Tuning a nanobody against an ester cyclase

The target is an ester cyclase from Actinomycetes: MHQELRDFYRLYLEMVNSHEFARIGEFFHDTIDFNGTSLTRDDMAAWMRGNIAAVPDLWLTADEPIVEGSRLAVRIIISGTPQQEWLGLAPNGATVTFSETAFYEVEEGRFRSIRNLMDMDSLRAQLLA

The binder starts as this nanobody, with both chains numbered sequentially: QVQLVESGGGLVQTGDSLRLSCAASGRTDSIGVMGWFRQAPGKERELVAAILLESGSTYYADFAKGRFTISRDNAKNMLYLRMSSLKPEDTAVYYCAAASLFFDVRDPRYYAYWGQGTQVTVSS

Predicted structure:
């Protein structure tokens, strides 16, 4: 089971990095809990498309997931060059690199919940410089 | 860039209703979430209600559930907050806010665009 979840996460990141958001139903239930807010699958797809619109060169790499039962904990490195307002911050031409920590629950082969935290202090520092 | 202008605040009595309006202008087609926040003296700015523009899903703070309604008119780029059964503790400056993306609808740090605020004062 652990290798299946690691493979699932690898395929998920490949979908995200390749911008294949029509495939979001392969990874997400109809609704998910995103940081305590119930979102639809379409909300998540719109969110992902919005990130790419703001940061066309956005790229995510992940450390090896820590897996326990149906749950994953992942450290993610995010890089890209914002071209418009992103996450409340104005672009300044810089390519940014910062981390995210994310906790996931998988039910019946799809994400049911995501709890994540981005290093916003690092992002702000890079965009304010 | 997006500009937000609130209106509809004022002095009302306990139990009254009030409707706040927010006119959005500029590059409004890039907005993914809009919301109302409030800030009472000596307190942090807190979410009242938010609406996701893709799905129309709404979110309310616990104090707002059952008393407040967020809505929007897409054709006019207007956001509304209808407040009923107002209480003195609802006294605050109310702000309209918007962002292209949300990470947590309750966290004001993710909203890039803010109005100047409109005062609501509820007397007993």
């Amino acid at each position: 089971m652990h290798q299946e979840l690691r493979d699932f996460y690898r395929l998920y990141l490949e979908m995200v990095n390749s911008h294949e958001f029509a495939r979001i139903g392969e990874f997400f239930h109809d609704t998910i809990d995103f940081n305590g807010t119930s979102l639809t699958r379409d909300d998540m797809a719109a969110w992902m498309r919005g990130n790419i619109a703001a940061v066309p060169d956005l790229w995510l790499t992940a450390d090896e997931p820590i897996v326990e039962g149906s749950r994953l904990a992942v450290r993610i490195i995010i890089s890209g060059t914002p071209q418009q307002e992103w996450l409340g911050l104005a672009p300044n031409g810089a390519t940014v690199t910062f981390s995210e920590t994310a906790f996931y629950e998988v039910e019946e082969g799809r994400f049911r919940s995501i709890r994540n935290l981005m290093d916003m202090d690092s992002l702000r520092a890079q965009l304010l410089a | 860039q997006v500009q937000l202008v609130e209106s509809g605040g004022g002095l009302v009595q306990t139990g009254d209703s009030l409707r706040l309006s927010c006119a959005a202008s500029g590059r409004t087609d890039s907005i993914g979430v809009m919301g109302w926040f409030r800030q009472a003296p000596g307190k942090e700015r807190e979410l009242v209600a938010a609406i996701l523009l893709e799905s129309g899903s709404t979110y309310y703070a616990d104090f707002a559930k059952g008393r407040f309604t967020i809505s929007r008119d897409n054709a006019k780029n207007m956001l509304y907050l209808r407040m009923s059964s107002l209480k003195p503790e609802d006294t605050a400056v109310y702000y309209c806010a918007a962002a292209s993306l949300f990470f947590d609808v309750r966290d004001p740090r993710y909203y890039a665009y803010w109005g100047q605020g409109t005062q609501v004062t509820v007397s007993s």

Every structure and change in binding described here is a prediction, not a measurement.

Q: The first mutant combines Y59P, F103R and Y113E. In the binder, Tyr59 rests on target Thr37 and hydrogen-bonds to the Ser38 backbone, Phe103 lies against target Phe34, Asn116 and Met118, and Tyr113 grazes target Glu85. What happens?

A: Computed binding goes down, so the starting design remains the running best. Pro59 loses the hydrogen bond, Glu113 has no lasting contact, and Arg103 lies against target Trp47, Leu87 and Met118. A charge among these nonpolar groups may be costly, though any of the substitutions could contribute.

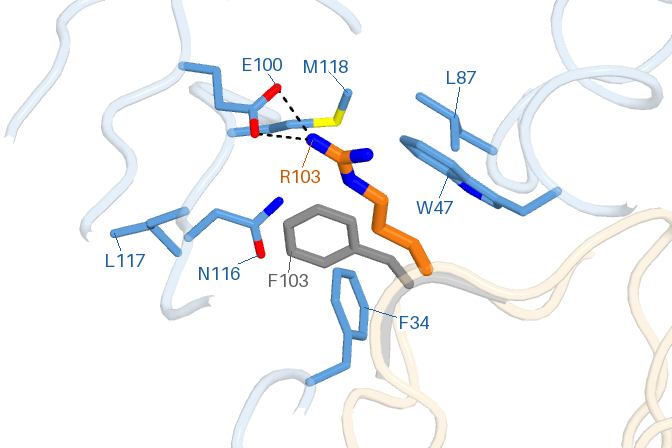
F103R near target Phe34, Trp47 and Met118, with the old side chain gray, the new one orange and target residues blue. Throughout, dashed lines are the polar contacts of just the one model drawn; the text counts only contacts that most of the models share.

Q: Binder Ser55, in the CDR2 loop, hydrogen-bonds to target Asp43, while CDR3's Tyr113 only brushes target Glu85. How does S55N with Y113M fare?

A: The pair is predicted to be very damaging and is dropped. The nanobody cannot be placed reliably on the target, so there are no contacts to explain why.

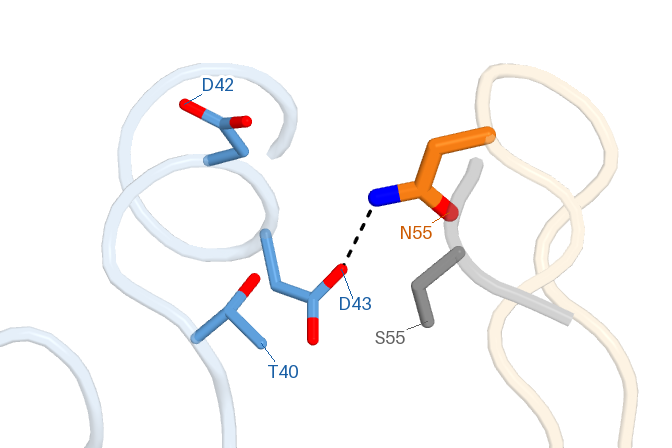
S55N beside target Thr40, Asp42 and Asp43.

Q: What about F102K with A112H, both in CDR3? Binder Phe102 nestles among target Phe34, Leu39 and Trp47, its backbone hydrogen-bonding to Trp47. Binder Ala112 touches target Glu85 and Gly88.

A: Computed binding falls sharply, and neither substitution is kept. No convincing complex emerges. Lysine plausibly suits this hydrophobic patch poorly, since burying a charge means stripping away its water, but the bulkier His112 could also matter.

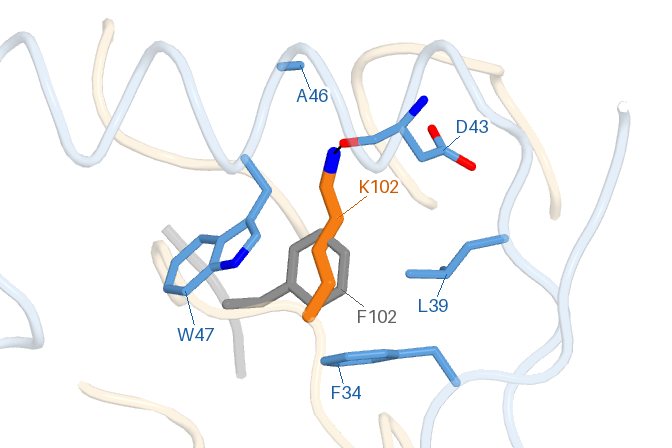
F102K with target Phe34, Leu39 and Trp47.

Q: S55A removes the binder hydroxyl that bonds to target Asp43, and F103Y adds one to the ring lying against target Phe34, Asn116 and Met118. What is the net effect?

A: The pair is predicted to be tolerated, with about the same binding, so the running best stays. Ala55 still touches target Asp43, which gains a hydrogen bond from binder Ser57. Tyr103 hydrogen-bonds to target Asn116 and to the backbones of Asn116 and Met118, while binder Leu101 loses contact with target Trp47. Gains and losses may cancel.

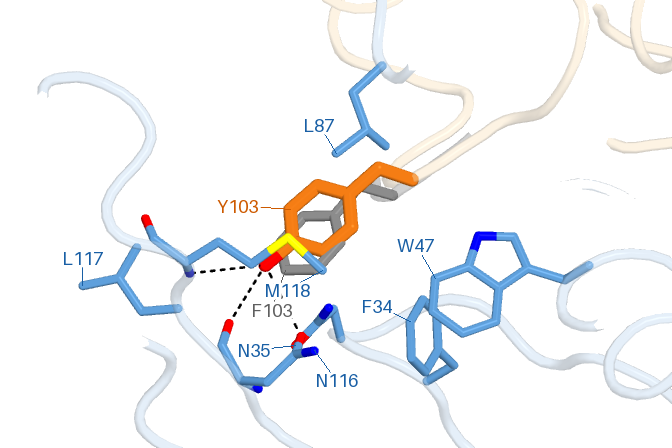
F103Y near target Phe34, Asn116 and Met118.

Q: What does S55T do on its own, replacing the binder serine that hydrogen-bonds to target Asp43?

A: It is predicted to strengthen binding, and this mutant becomes the running best. Thr55 keeps the hydrogen bond and also touches target Asp42, so retaining the hydroxyl while adding a methyl group probably improves the fit. Nearby, binder Glu54 gains a salt bridge to target Arg49, and binder Ser57 bonds to Asp43. Both also appear in earlier mutants that bring no gain, so they are unlikely to be the whole explanation.

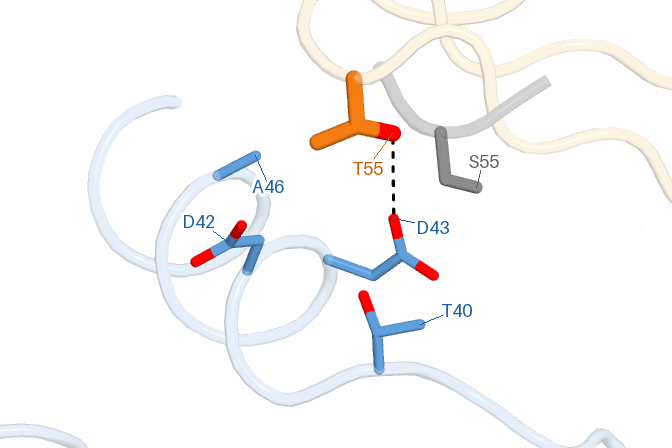
S55T beside target Asp42, Asp43 and Ala46.

Q: With Thr55 in place, what comes of G32Y, S100N and F102L? Binder Gly32, in CDR1, has no stable contact, Ser100 hydrogen-bonds to target Glu85, and Phe102 now lies against target Leu39, Asp43 and Trp47.

A: The predicted effect is positive, and all three join the running best. The nanobody shifts on the target. Tyr32 meets target Trp47, Asn100 rests on target Leu87 and Gly88, and Leu102 fits against target Phe34, Leu39 and Trp47. CDR1 now engages target Glu85 through a salt bridge from Arg27 and a hydrogen bond from Ser30, although binder Asp29 brings a like charge close and the Glu54 salt bridge is lost. Better coverage of the hydrophobic patch may help, but no single substitution can be credited.

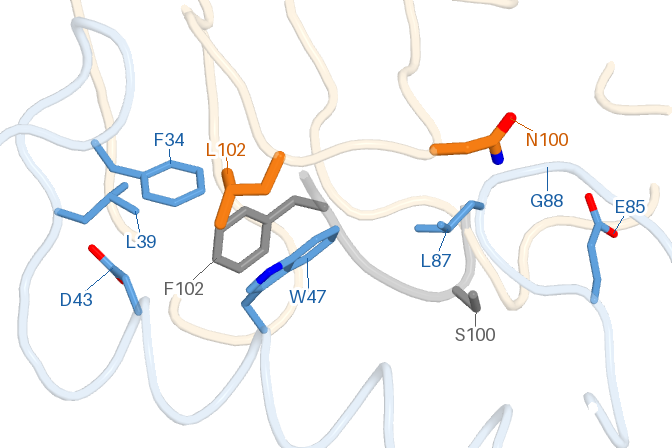
F102L and S100N with target Phe34, Trp47, Glu85 and Leu87.

Q: Binder Asn100 sits on target Leu87 and Gly88, and binder Leu102 on target Phe34, Leu39 and Trp47. What follows from N100D and L102I?

A: They are predicted to weaken binding greatly and are discarded. Asp100 keeps the same neighbours, while Ile102 loses target Leu39. Isoleucine branches closer to the backbone and may fit less well, and aspartate may be repelled by nearby target Glu85.

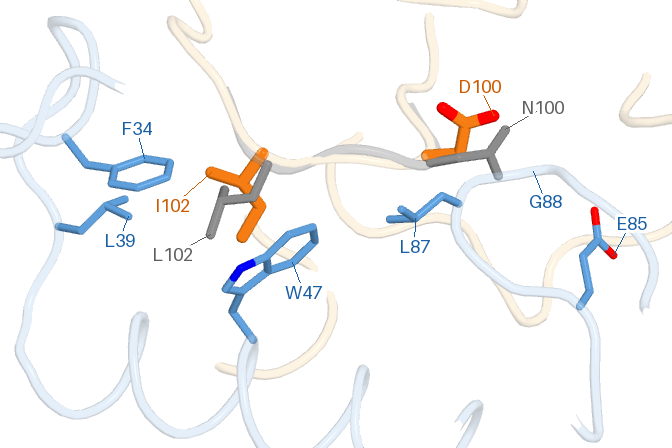
L102I and N100D with target Leu39, Trp47, Glu85 and Leu87.

Q: How do D104S and R106V turn out? Binder Asp104 skims target Asn35, Gly36 and Thr37, and binder Arg106 hydrogen-bonds to the backbone of that same Gly36.

A: The predicted effect is strongly negative, leaving the running best unchanged. Ser104 makes only faint contact, Val106 makes none that persists, and the backbone of binder Phe103 loses a hydrogen bond to target Thr37. The pair seems to loosen CDR3's hold on this stretch of the target.

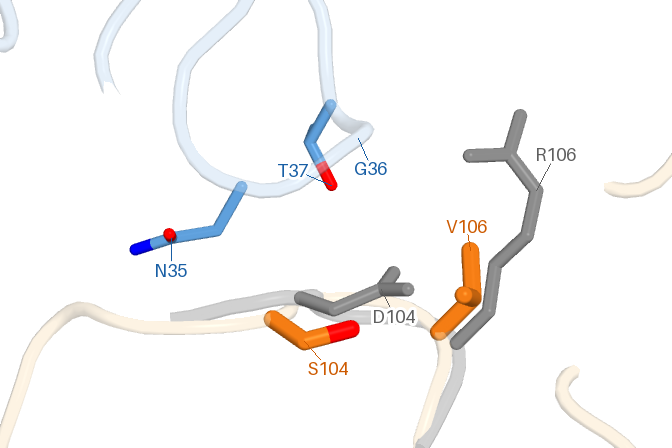
D104S and R106V beside target Asn35, Gly36 and Thr37.

Q: S30E replaces the binder serine that hydrogen-bonds to target Glu85, and D104P replaces the aspartate lightly touching target Asn35, Gly36 and Thr37. Which way does the prediction move?

A: Computed binding goes far down, and the mutant is set aside. Without a trustworthy bound arrangement, the reasons are guesses: Glu30 could repel target Glu85, and proline's rigid backbone could distort CDR3.

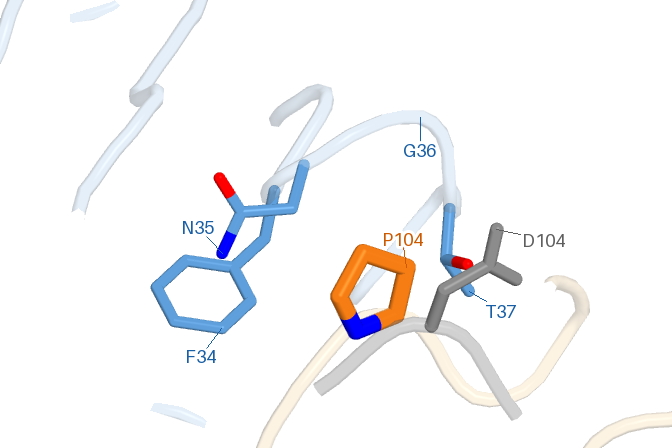
D104P near target Asn35, Gly36 and Thr37.

Q: Binder Tyr59 now lies on target Thr37 and Ser38, hydrogen-bonding to the Ser38 backbone and Asp43. Binder Phe103 touches target Asn35, and its backbone bonds to target Thr37. What do Y59I and F103H bring?

A: The pair is predicted to be advantageous and enters the running best. Ile59 keeps only the Thr37 contact. His103 stays against target Asn35 and hydrogen-bonds to both the side chain and backbone of target Asn116. Binder Val105 and Arg106 lose their bonds to target Thr37 and Gly36, respectively. A ring with polar nitrogens may outweigh those losses, though Ile59 could contribute too.

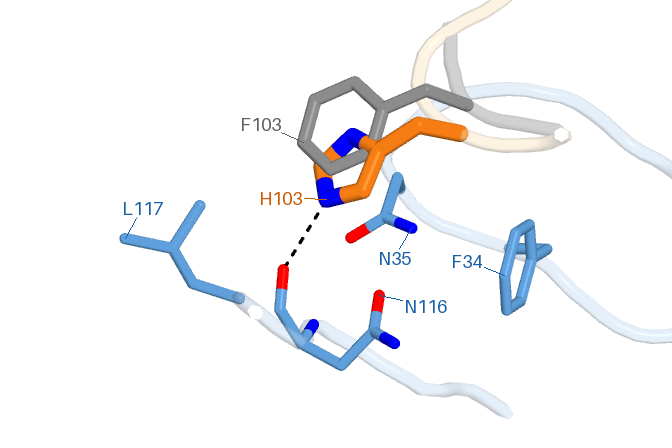
F103H with target Phe34, Asn35 and Asn116.

Q: What happens with L102E alone, at the binder leucine that contacts target Phe34, Leu39 and Trp47?

A: It is predicted to be severely damaging, so Leu102 stays. No dependable complex is modelled, but here the loss belongs to one substitution. The likely cause is a carboxylate facing a greasy surface that cannot replace its lost water, perhaps with added repulsion from target Asp43.

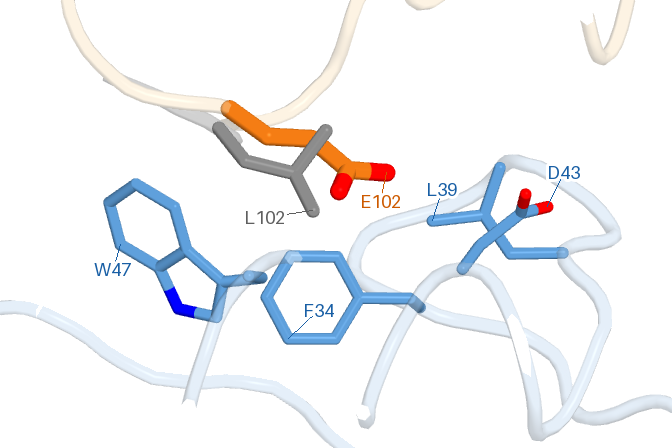
L102E laid onto the earlier design's pose, with target Phe34, Leu39, Asp43 and Trp47.

Q: How about L52Y, T55R and N100V? Binder Leu52 and Thr55 both touch target Asp43, Thr55 with a hydrogen bond, and binder Asn100 rests on target Leu87 and Gly88.

A: Computed binding drops steeply, and none is carried forward. Tyr52 moves onto target Leu39, Arg55 forms a salt bridge with target Asp42, and Val100 keeps its predecessor's partners. Hydrogen bonds to target Asp43 from binder positions 55 and 57 disappear, as does the one from His103 to the target Asn116 side chain. The new salt bridge apparently cannot compensate.

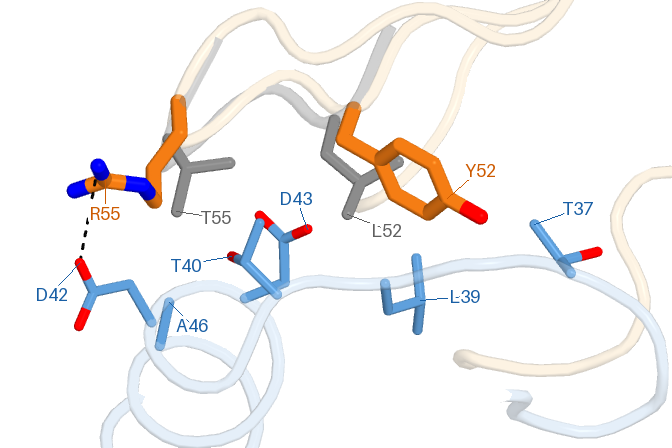
T55R and L52Y near target Leu39, Asp42 and Asp43.

Q: And L52Y by itself, replacing the binder leucine that leans on target Asp43?

A: This too is predicted to weaken binding greatly, and Leu52 is retained. Tyr52 touches target Leu39 and Asp43 and hydrogen-bonds to the Ser38 backbone, while binder Glu54 regains its salt bridge. However, binder Ser30 and Ser57 lose their bonds to target Glu85 and Asp43, respectively. The larger ring may nudge the loops out of place, though the contacts do not clearly explain so large a loss.

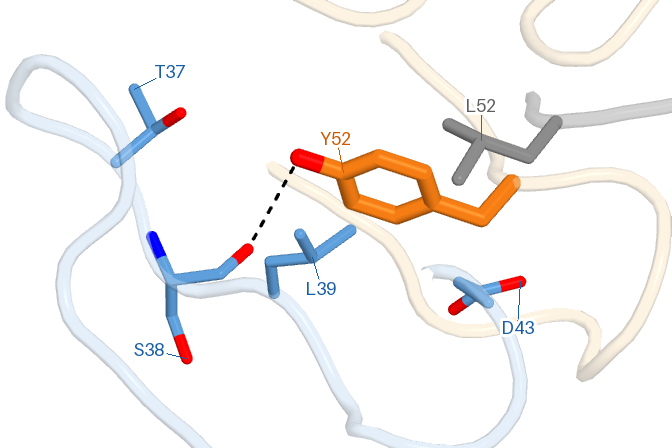
L52Y beside target Ser38, Leu39 and Asp43.

Q: N100S and H103F restore two starting residues. Binder Asn100 lies on target Leu87 and Gly88, while binder His103 touches target Asn35 and hydrogen-bonds to Asn116. What is the result?

A: The predicted effect is negative, so the running best holds. Ser100 hardly reaches the target loop, and Phe103 touches target Asn116 without hydrogen bonds. This suggests that Asn100, His103 or both are useful in the current pose.

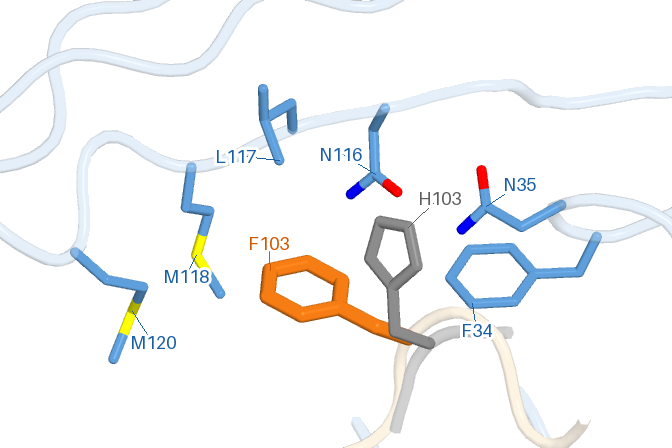
H103F with target Asn35, Asn116 and Met118.

Q: What do the aromatic substitutions N100F and D104Y do? Binder Asn100 contacts target Leu87 and Gly88, and binder Asp104 just grazes target Asn35 and Thr37.

A: Computed binding goes down, and the pair is not adopted. Phe100 keeps the same partners, while Tyr104 touches target Asn35 and bonds to the Asn116 backbone. Binder His103 gives up those very contacts and meets target Phe34 and Trp47, so the tyrosine may be displacing it from a better position.

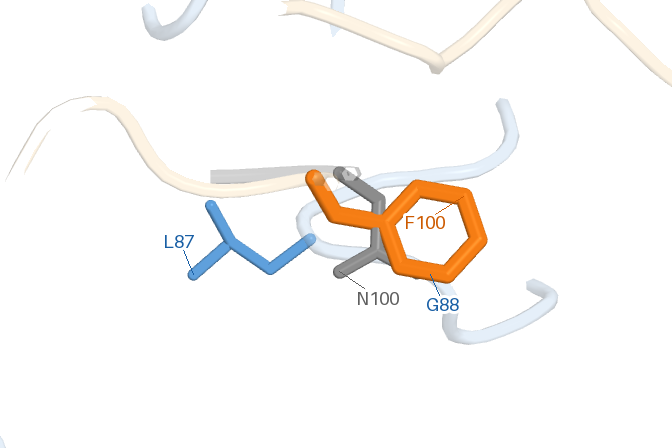
N100F beside target Leu87 and Gly88.

Q: How do Y32I, N100I and L102T fare together? In the binder, Tyr32 lies against target Trp47, Asn100 against target Leu87 and Gly88, and Leu102 against target Phe34, Leu39 and Trp47.

A: The combination is predicted to be highly damaging and is rejected. The nanobody finds no credible placement. Losing the Tyr32 ring and making position 102 smaller and more polar could uncover the hydrophobic patch, but the three effects cannot be separated.

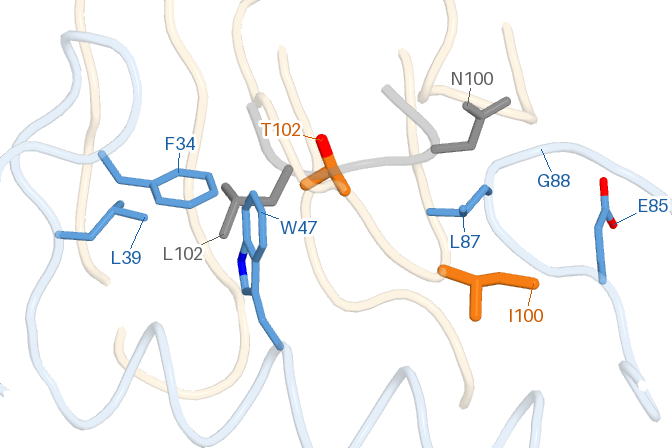
L102T and N100I with target Phe34, Leu39, Trp47 and Leu87.

The best design overall carries G32Y, S55T, Y59I, S100N, F102L and F103H. Its interface is confidently modelled, and it is predicted to bind far better than the start.

Its sequence is: QVQLVESGGGLVQTGDSLRLSCAASGRTDSIYVMGWFRQAPGKERELVAAILLETGSTIYADFAKGRFTISRDNAKNMLYLRMSSLKPEDTAVYYCAAANLLHDVRDPRYYAYWGQGTQVTVSS

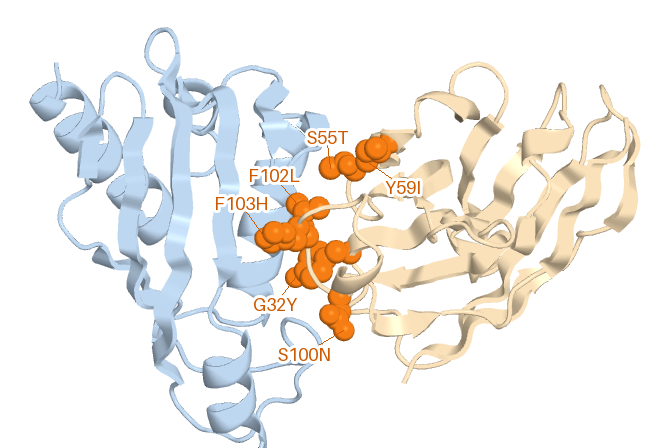
The whole final complex, with the target pale blue, the binder pale orange and side chains that differ from the start as orange spheres.

The predictions favor a binder that covers the target's hydrophobic patch of Phe34, Leu39 and Trp47. Leucine at binder position 102 does this, with Leu101 and Tyr32 also against Trp47. Around the patch, they favor compact hydrogen-bonding side chains: binder Thr55 and Ser57 for target Asp43, and binder His103 for target Asn116. Binder Arg27 and Ser30 engage target Glu85, Asn100 rests on target Leu87 and Gly88, and Ile59 touches target Thr37. Of the retained substitutions, only S55T shows its predicted benefit alone; the others are supported as groups.

The clearest things to avoid are glutamate at binder position 102 and tyrosine at 52, each predicted to be very damaging by itself. Lysine, isoleucine or threonine at 102, asparagine or arginine at 55, and replacements of Asn100, Asp104 or Arg106 also appear in mutants with weaker computed binding, though always alongside other substitutions. Overall, the predictions favor a well-fitted nonpolar centre ringed by hydrogen bonds, and disfavor added bulk that gains new contacts by displacing those bonds.